The target, a head-tail adaptor protein from Gammaproteobacteria: MEGHIDDVFVSVAASRTVDIGGGWVDGIWTPGVPDTKPYVVNIQAASDREVDFIRQGGERITDLRRIYINQGDMQLIDQTGTWTFLGQQWKVVKCDNRYWRNYCKVLVMRIDDQSGGPA

The starting design, a 91-residue minibinder: SNYFTEEDLEKFIETVREVRDKLDEIRKEAKSEDDYARKADQLFEEYNSELKEIVKYANEENKKLLWKVVKNILIDYEDEAQELFFKVFYQ

A model of the two together, with the target as the first chain:
């Protein structure tokens, strides 16, 4: 399969995991638990401006992708959570989920081991 | 036979240029970032059916070309180009 700078047409199965926050329930402390929900994400490249903004902030950029979601429990998607797709985990950099849209978009960055080993 | 033609490409280009021109007007008239986003979203909805019809027989090679066309025409509207292309081909 040819690698392409515009691999923007790939829709893949994904999941999003959040910790459902802990709290007091009937006087008992309930710690947060992971909650994983399935999605389908359409993957597009991050723009040069987005890359430049992240680089100016001093963060090491591993792999920055924009994903579009128009199925599933989209209303739950926000700045939190960890995404899983393409065999990797991705942290949320910026979520744009406006209530009048029937889709949302999320800028994500691949999570690497910071031990300095190659991926 | 069902295939994407040069006339379809020309019509796609003309239509995306029209979208660009209307985005220019929206940018001048919008009173806030939210107002702009709402008006741009409405504009895309107005053109979505026409664009889908123009490209209904596009194959994967055609889609790669069409993405380059959209990026070039909407060079000042990078996010909008991605959103329009997503709506036309993936919604």
């Amino acid at each position: 399969m040819e690698g392409h700078i515009d691999d923007v047409f790939v829709s893949v199965a994904a999941s999003r995991t959040v910790d459902i926050g802990g709290g007091w329930v009937d006087g008992i402390w309930t710690p947060g638990v992971p909650d994983t929900k399935p999605y389908v994400v359409n993957i597009q490249a991050a723009s040069d401006r987005e890359v430049d903004f992240i680089r100016q902030g001093g963060e090491r950029i591993t792999d920055l992708r924009r994903i579009y979601i128009n199925q599933g429990d989209m209303q739950l998607i926000d700045q939190t959570g960890t995404w899983t797709f393409l065999g990797q985990q991705w942290k949320v950099v910026k979520c744009d989920n406006r209530y009048w849209r029937n889709y949302c978009k999320v800028l994500v960055m691949r999570i690497d081991d910071q031990s300095g080993g190659p991926a | 036979s069902n295939y994407f033609t040069e006339e379809d490409l020309e019509k796609f280009i003309e239509t995306v240029r029209e979208v660009r021109d209307k985005l220019d007007e929206i940018r001048k008239e919008a009173k806030s970032e939210d107002d702009y986003a709402r008006k741009a979203d409405q504009l895309f909805e107005e053109y979505n059916s026409e664009l889908k019809e123009i490209v209904k027989y596009a194959n994967e090679e055609n889609k790669k070309l069409l993405w380059k066309v959209v990026k070039n025409i909407l060079i000042d509207y990078e996010d909008e180009a991605q959103e329009l292309f997503f709506k036309v081909f993936y919604q």

The site combines aromatic target residues (Phe9, Tyr68, Trp100, Tyr103), basic ones (Arg66, Arg98, Arg101, Lys105) and asparagines (Asn42, Asn70, Asn102). The binder meets it mainly with helix 4, while helix 2 lies against the target loop spanning Arg98 to Arg101. All structures and changes in binding described here are computed predictions, with none measured in the lab.

## Mutant 1: position 83

With lysine in place of the binder's Glu83, the design ranks far worse than the start. Glu83 forms salt bridges with the target's Arg101 and Lys105. The mutant cannot be placed reliably, probably because lysine turns that attraction into repulsion.

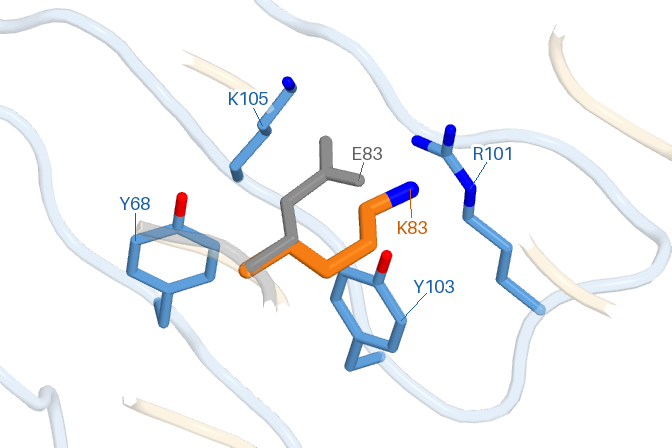
Lysine (orange) in place of Glu83 (gray), overlaid on the earlier pose, with target Tyr68, Arg101, Tyr103 and Lys105 in blue. The close-ups each come from a single predicted structure, whose polar contacts are dashed; the text counts only contacts that most of the models share.

## Mutant 2: positions 34, 78, 83 and 86

Alanine in place of Asp34, aspartate in place of Glu78, lysine in place of Glu83 and isoleucine in place of Phe86 have a strongly negative predicted effect, leaving no dependable complex. Lys83 could account for this alone, so the cost of the rest, including losing Asp34's salt bridge to target Arg98, is hidden.

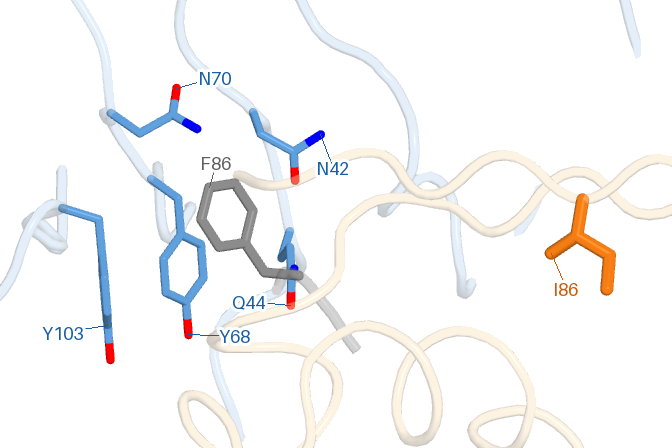
Isoleucine in place of Phe86, overlaid on the earlier pose beside target Asn42, Tyr68, Asn70 and Tyr103.

## Mutant 3: position 15

Isoleucine in place of Thr15 leaves the ranking about the same. Neither side chain, on binder helix 1, keeps contact with the target, and the start remains the best design so far.

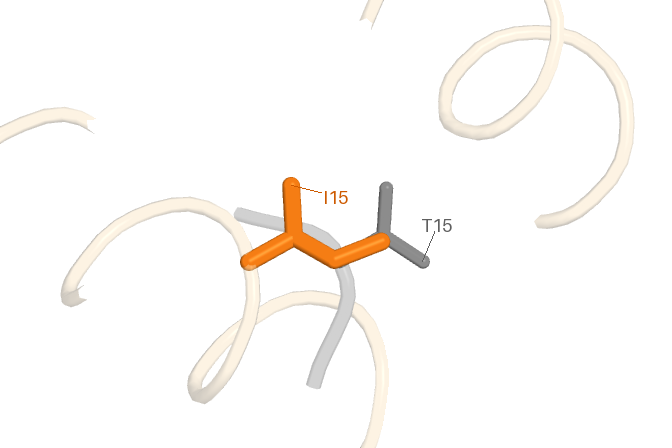
Isoleucine in place of Thr15, with no target residue near enough to draw.

## Mutant 4: position 86

On its own, isoleucine in place of Phe86 is predicted to bind far worse. The phenylalanine ring rests against the target's Asn42, Tyr68, Asn70 and Tyr103. The mutant's position on the target is uncertain, but a smaller, branched side chain probably cannot cover this patch.

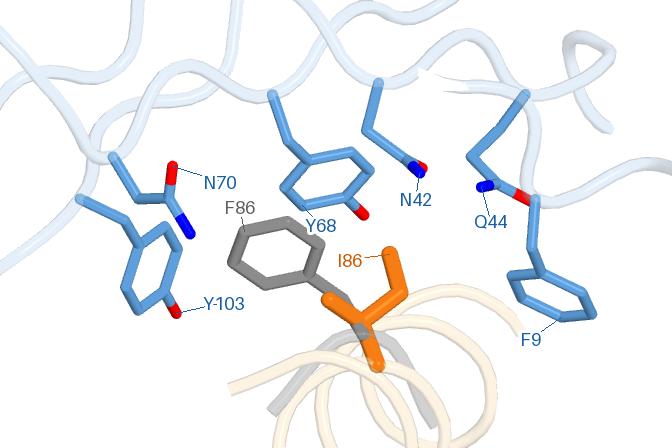
Isoleucine in place of Phe86, among target Asn42, Tyr68, Asn70 and Tyr103.

## Mutant 5: position 86

Tryptophan in place of Phe86 outperforms the start in silico and is carried forward. It touches the same target residues, and its larger ring may cover them more fully. Nearby, binder Glu83 gains contact with target Tyr103, although binder Tyr90 loses its hydrogen bonds to target Phe9 and Asn70.

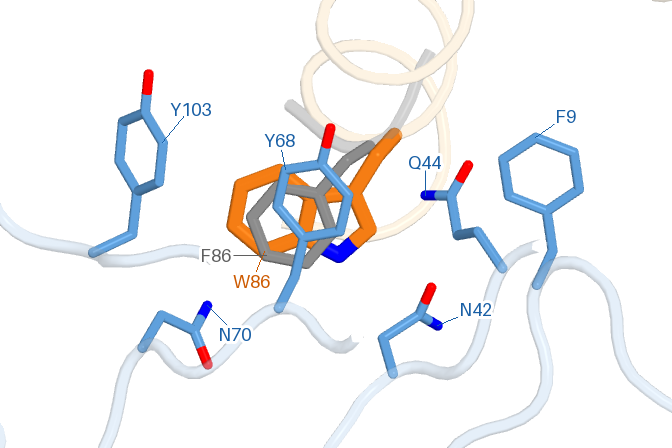
Tryptophan in place of Phe86, among target Asn42, Tyr68, Asn70 and Tyr103.

## Mutant 6: position 83

Aspartate in place of Glu83 is expected to help, and joins Trp86 in the best design so far. It keeps the salt bridge to target Lys105 and trades a hydrogen bond with target Tyr103 for one with Tyr68. Binder Asp79 also pairs with Lys105. The shorter acid seems to fit better while preserving the charge.

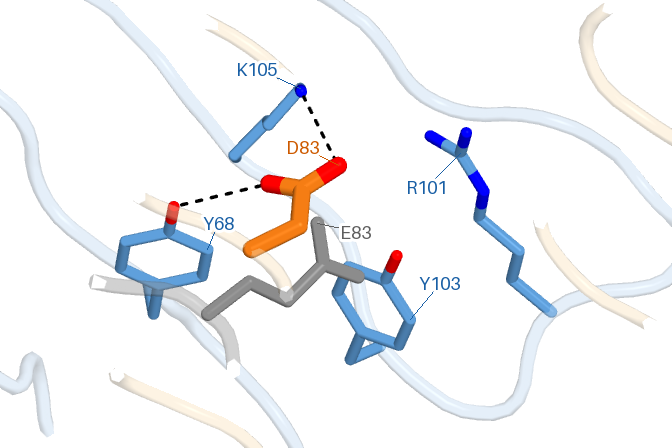
Aspartate in place of Glu83, near target Tyr68, Arg101, Tyr103 and Lys105.

## Mutant 7: positions 41 and 83

Proline in place of Asp41, with glutamate in place of Asp83, ranks far worse and yields no trustworthy pose. Asp41 hydrogen-bonds to target Trp100 and pairs with target Arg101. Proline can do neither and may distort helix 2, while Glu83 undoes the previous gain.

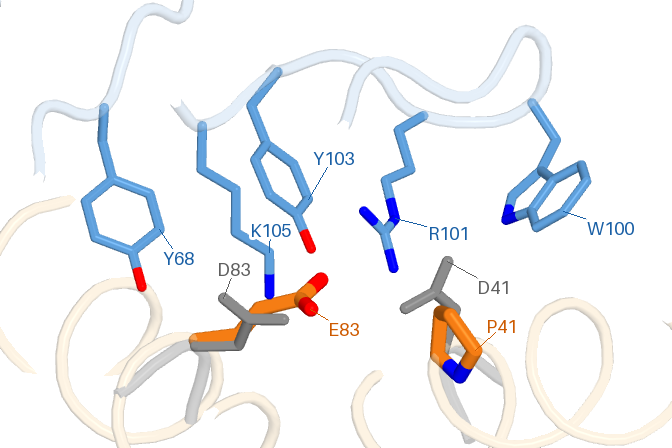
Proline in place of Asp41 and glutamate in place of Asp83, overlaid on the earlier pose near target Trp100, Arg101 and Lys105.

## Mutant 8: positions 36, 39, 86 and 88

Phenylalanine in place of Tyr36, leucine in place of Lys39, phenylalanine in place of Trp86 and isoleucine in place of Val88 are together predicted to be neutral, and are not kept. Only position 86 steadily touches the target, and both rings meet the same residues. Binder Asp79 gains a salt bridge to target Arg49, while helix 2 loses some contacts. Why tryptophan's earlier advantage does not show here is unclear.

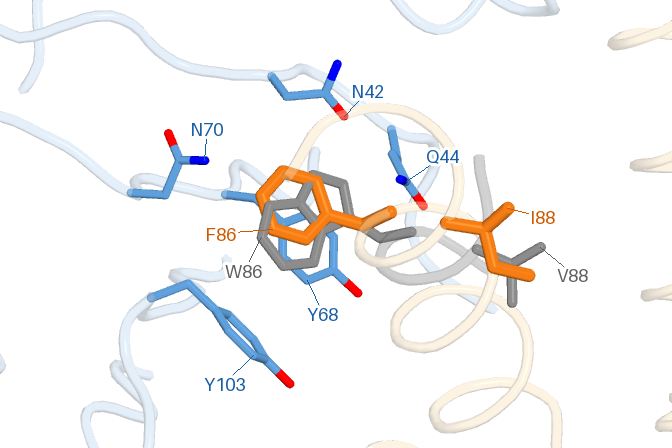
Phenylalanine in place of Trp86 and isoleucine in place of Val88, with target Asn42, Tyr68 and Tyr103.

## Mutant 9: position 33

Glutamine in place of Glu33 makes no clear difference in silico and is set aside. Glu33 only grazes target Arg98, so little seems lost when glutamine makes no lasting contact.

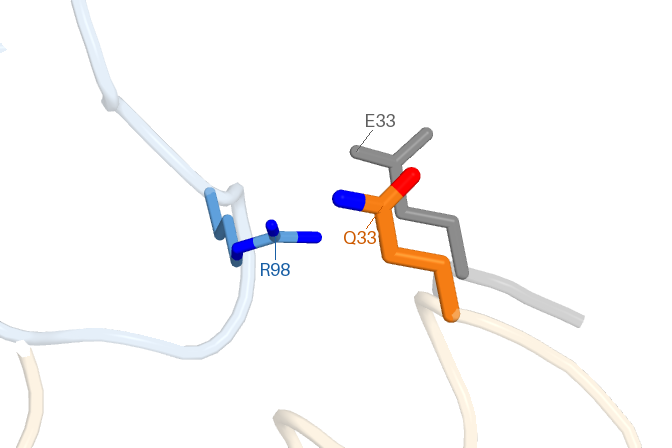
Glutamine in place of Glu33, near target Arg98.

## Mutant 10: positions 38, 78, 82 and 83

Glutamate in place of Arg38, asparagine in place of Glu78, serine in place of Gln82 and histidine in place of Asp83 are expected to hurt badly. No reliable complex emerges. Serine is probably too short for Gln82's hydrogen bonds to the target's Ala45 backbone and Arg66, and histidine lacks the negative charge that suits target Lys105, but the edits' effects cannot be separated.

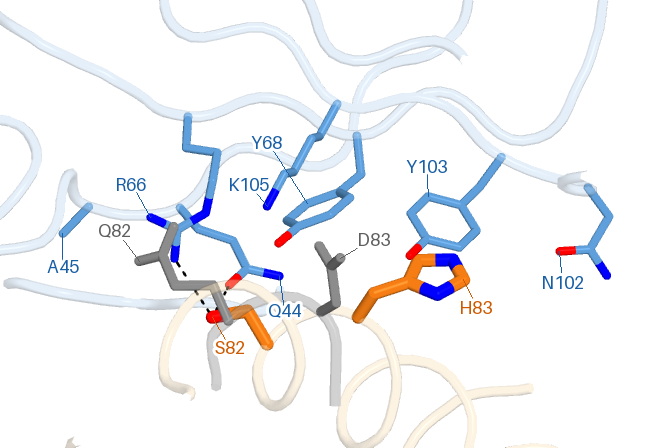
Serine in place of Gln82 and histidine in place of Asp83, with target Ala45, Arg66, Tyr68 and Lys105.

## Mutant 11: positions 38, 82, 83 and 91

A mutant with tryptophan in place of Arg38, arginine in place of Gln82, glutamine in place of Asp83 and serine in place of Gln91 underperforms in silico. Trp38 still lies against target Trp100, but Arg82 and Ser91 only brush the target where the glutamines make hydrogen bonds. Gln83 hydrogen-bonds to target Lys105 without the salt bridge. Any of these losses may contribute.

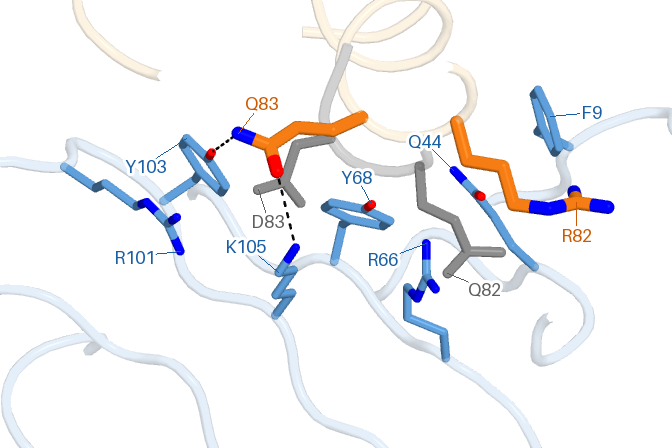
Arginine in place of Gln82 and glutamine in place of Asp83, with target Arg66, Tyr68, Tyr103 and Lys105.

## Mutant 12: position 87

Methionine in place of Lys87 ranks about level with the best design so far and is not adopted. Lysine's contact with target Tyr103 disappears, which suggests that it contributes little.

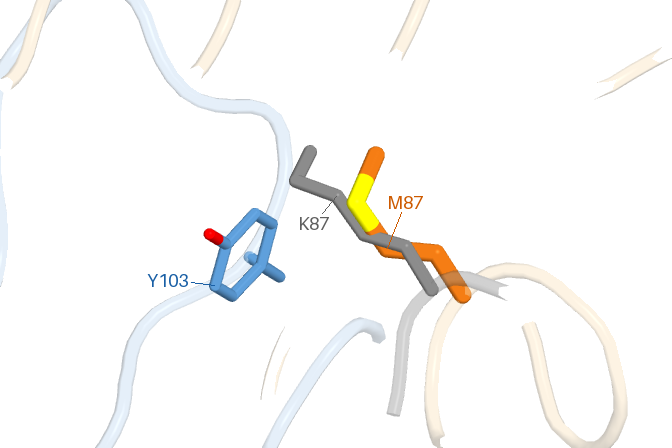
Methionine in place of Lys87, beside target Tyr103.

## Mutant 13: positions 15, 37, 38 and 86

With isoleucine in place of Thr15, valine in place of Ala37, phenylalanine in place of Arg38 and tyrosine in place of Trp86, the predicted effect is positive, and all four are carried forward. Tyr86 keeps a ring against the target's Asn42, Tyr68 and Tyr103 and adds a hydrogen bond to Asn70. Val37 and Phe38 offer nonpolar surface to target Trp100, and binder Asp83 gains a salt bridge to target Arg101. No single edit can be credited.

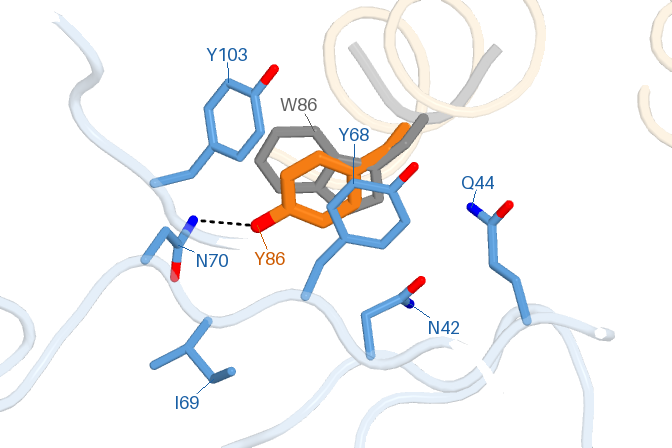
Tyrosine in place of Trp86, among target Asn42, Tyr68, Asn70 and Tyr103.

## Mutant 14: positions 78, 83, 85 and 86

Phenylalanine in place of Glu78, glutamate in place of Asp83, serine in place of Phe85 and arginine in place of Tyr86 rank far worse, with no convincing placement. Possible causes include losing Phe85's ring against target Phe9 and putting a flexible, charged side chain where Tyr86 covers the target's tyrosines.

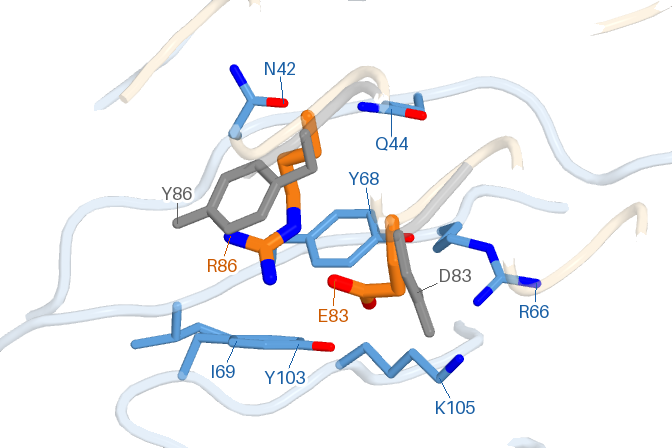
Glutamate in place of Asp83 and arginine in place of Tyr86, overlaid on the earlier pose near target Tyr68, Tyr103 and Lys105.

## Mutant 15: position 15

Threonine in place of Ile15 is predicted to bind about as well, so Ile15 stays. Neither engages the target, which points to the other edits as the source of mutant 13's gain.

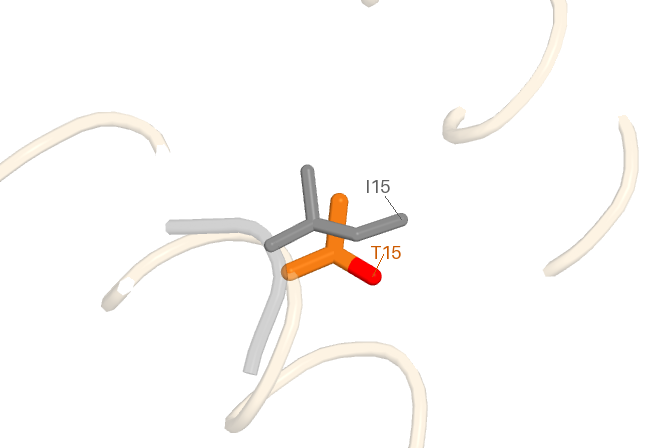
Threonine in place of Ile15, with no target residue close enough to show.

## Mutant 16: position 91

The ranking hardly moves with phenylalanine in place of Gln91, and the edit is not kept. At the binder's C-terminus, hydrogen bonds to target Asn102 give way to packing against target Asn70 and Asn102, apparently an even trade.

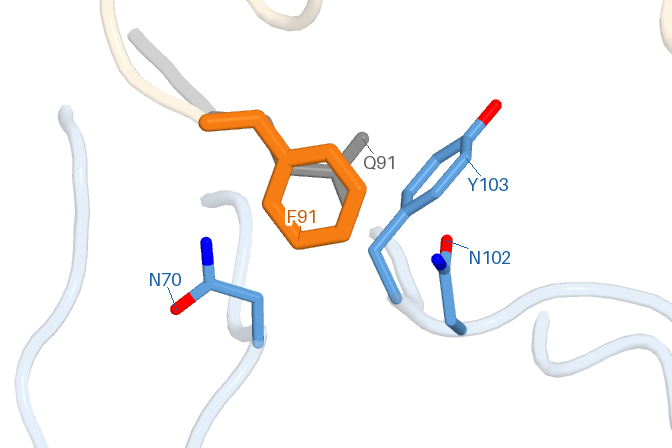
Phenylalanine in place of Gln91, near target Asn70, Asn102 and Tyr103.

## Mutant 17: positions 37, 41, 83 and 90

Isoleucine in place of Val37, phenylalanine in place of Asp41, glutamine in place of Asp83 and glutamate in place of Tyr90 underperform by a wide margin in silico. The complex is too uncertain to read. Removing the acids that pair with target Arg101 and Lys105 may matter, as may losing Tyr90's packing against target Phe9 and Asn42.

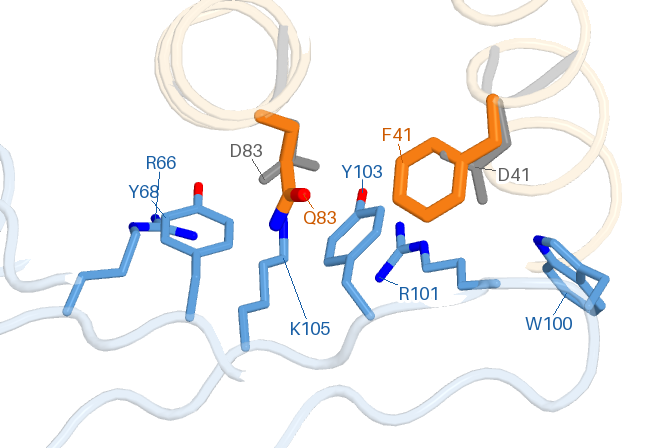
Phenylalanine in place of Asp41 and glutamine in place of Asp83, overlaid on the earlier pose near target Trp100, Arg101 and Lys105.

## Mutant 18: positions 60 and 91

With asparagine in place of both Glu60 and Gln91, the design is predicted to bind better, and both edits are kept. Asn91 hydrogen-bonds to target Asn70 as well as Asn102, whereas glutamine bonds only to Asn102. Position 60, on helix 3, has no steady contact with the target, so Asn91 is the likelier cause, though neither edit is tested alone.

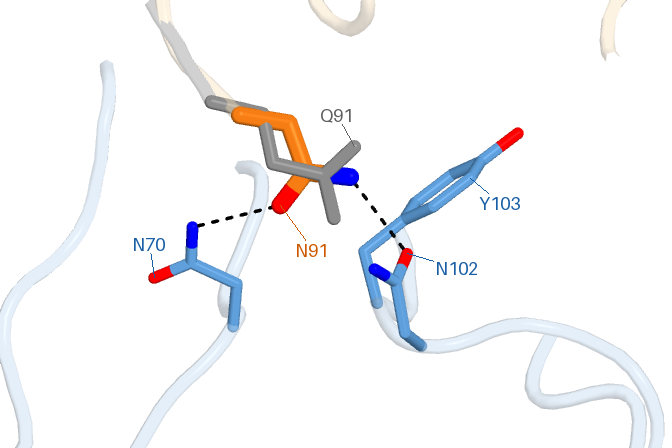
Asparagine in place of Gln91, near target Asn70, Asn102 and Tyr103.

## The resulting design

Mutant 18 is the best overall and ranks far better than the start. It carries Ile15, Val37, Phe38, Asn60, Asp83, Tyr86 and Asn91.

Its sequence: SNYFTEEDLEKFIEIVREVRDKLDEIRKEAKSEDDYVFKADQLFEEYNSELKEIVKYANNENKKLLWKVVKNILIDYEDEAQDLFYKVFYN

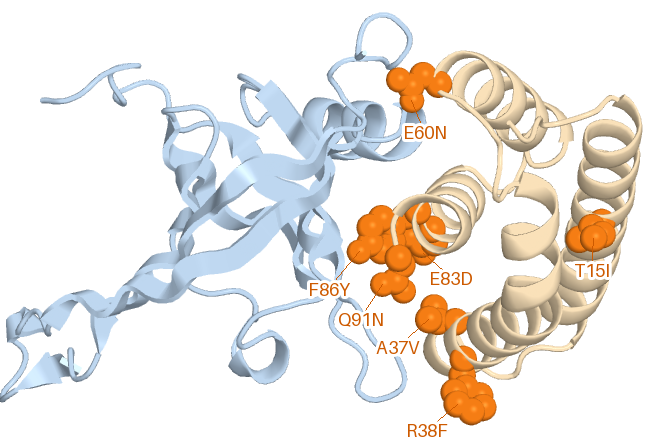
The whole final complex, with the target pale blue, the binder pale orange and side chains that differ from the start as orange spheres.

## What this target wants

The clearest evidence concerns binder helix 4. The predictions favor an acid at position 83, aspartate over glutamate, facing target Lys105 and Tyr68. At 86 they favor an aromatic ring against target Asn42, Tyr68 and Tyr103, with tyrosine also hydrogen-bonding to Asn70.

Other preferences rest on modelled contacts and combined edits. They include binder Gln82 bonding to target Ala45 and Arg66, rings at 85 and 90 against target Phe9, and asparagine at 91 reaching target Asn70 and Asn102. On helix 2, the best design pairs acids at 34 and 41 with target Arg98 and Arg101, and sets nonpolar side chains at 37 and 38 against the same loop.

The single edits at binder positions 15, 33 and 87 make little predicted difference. The predictions argue most directly against lysine at 83 and isoleucine at 86, and more broadly against combinations that strip away the interface's acids, aromatic rings or hydrogen bonds.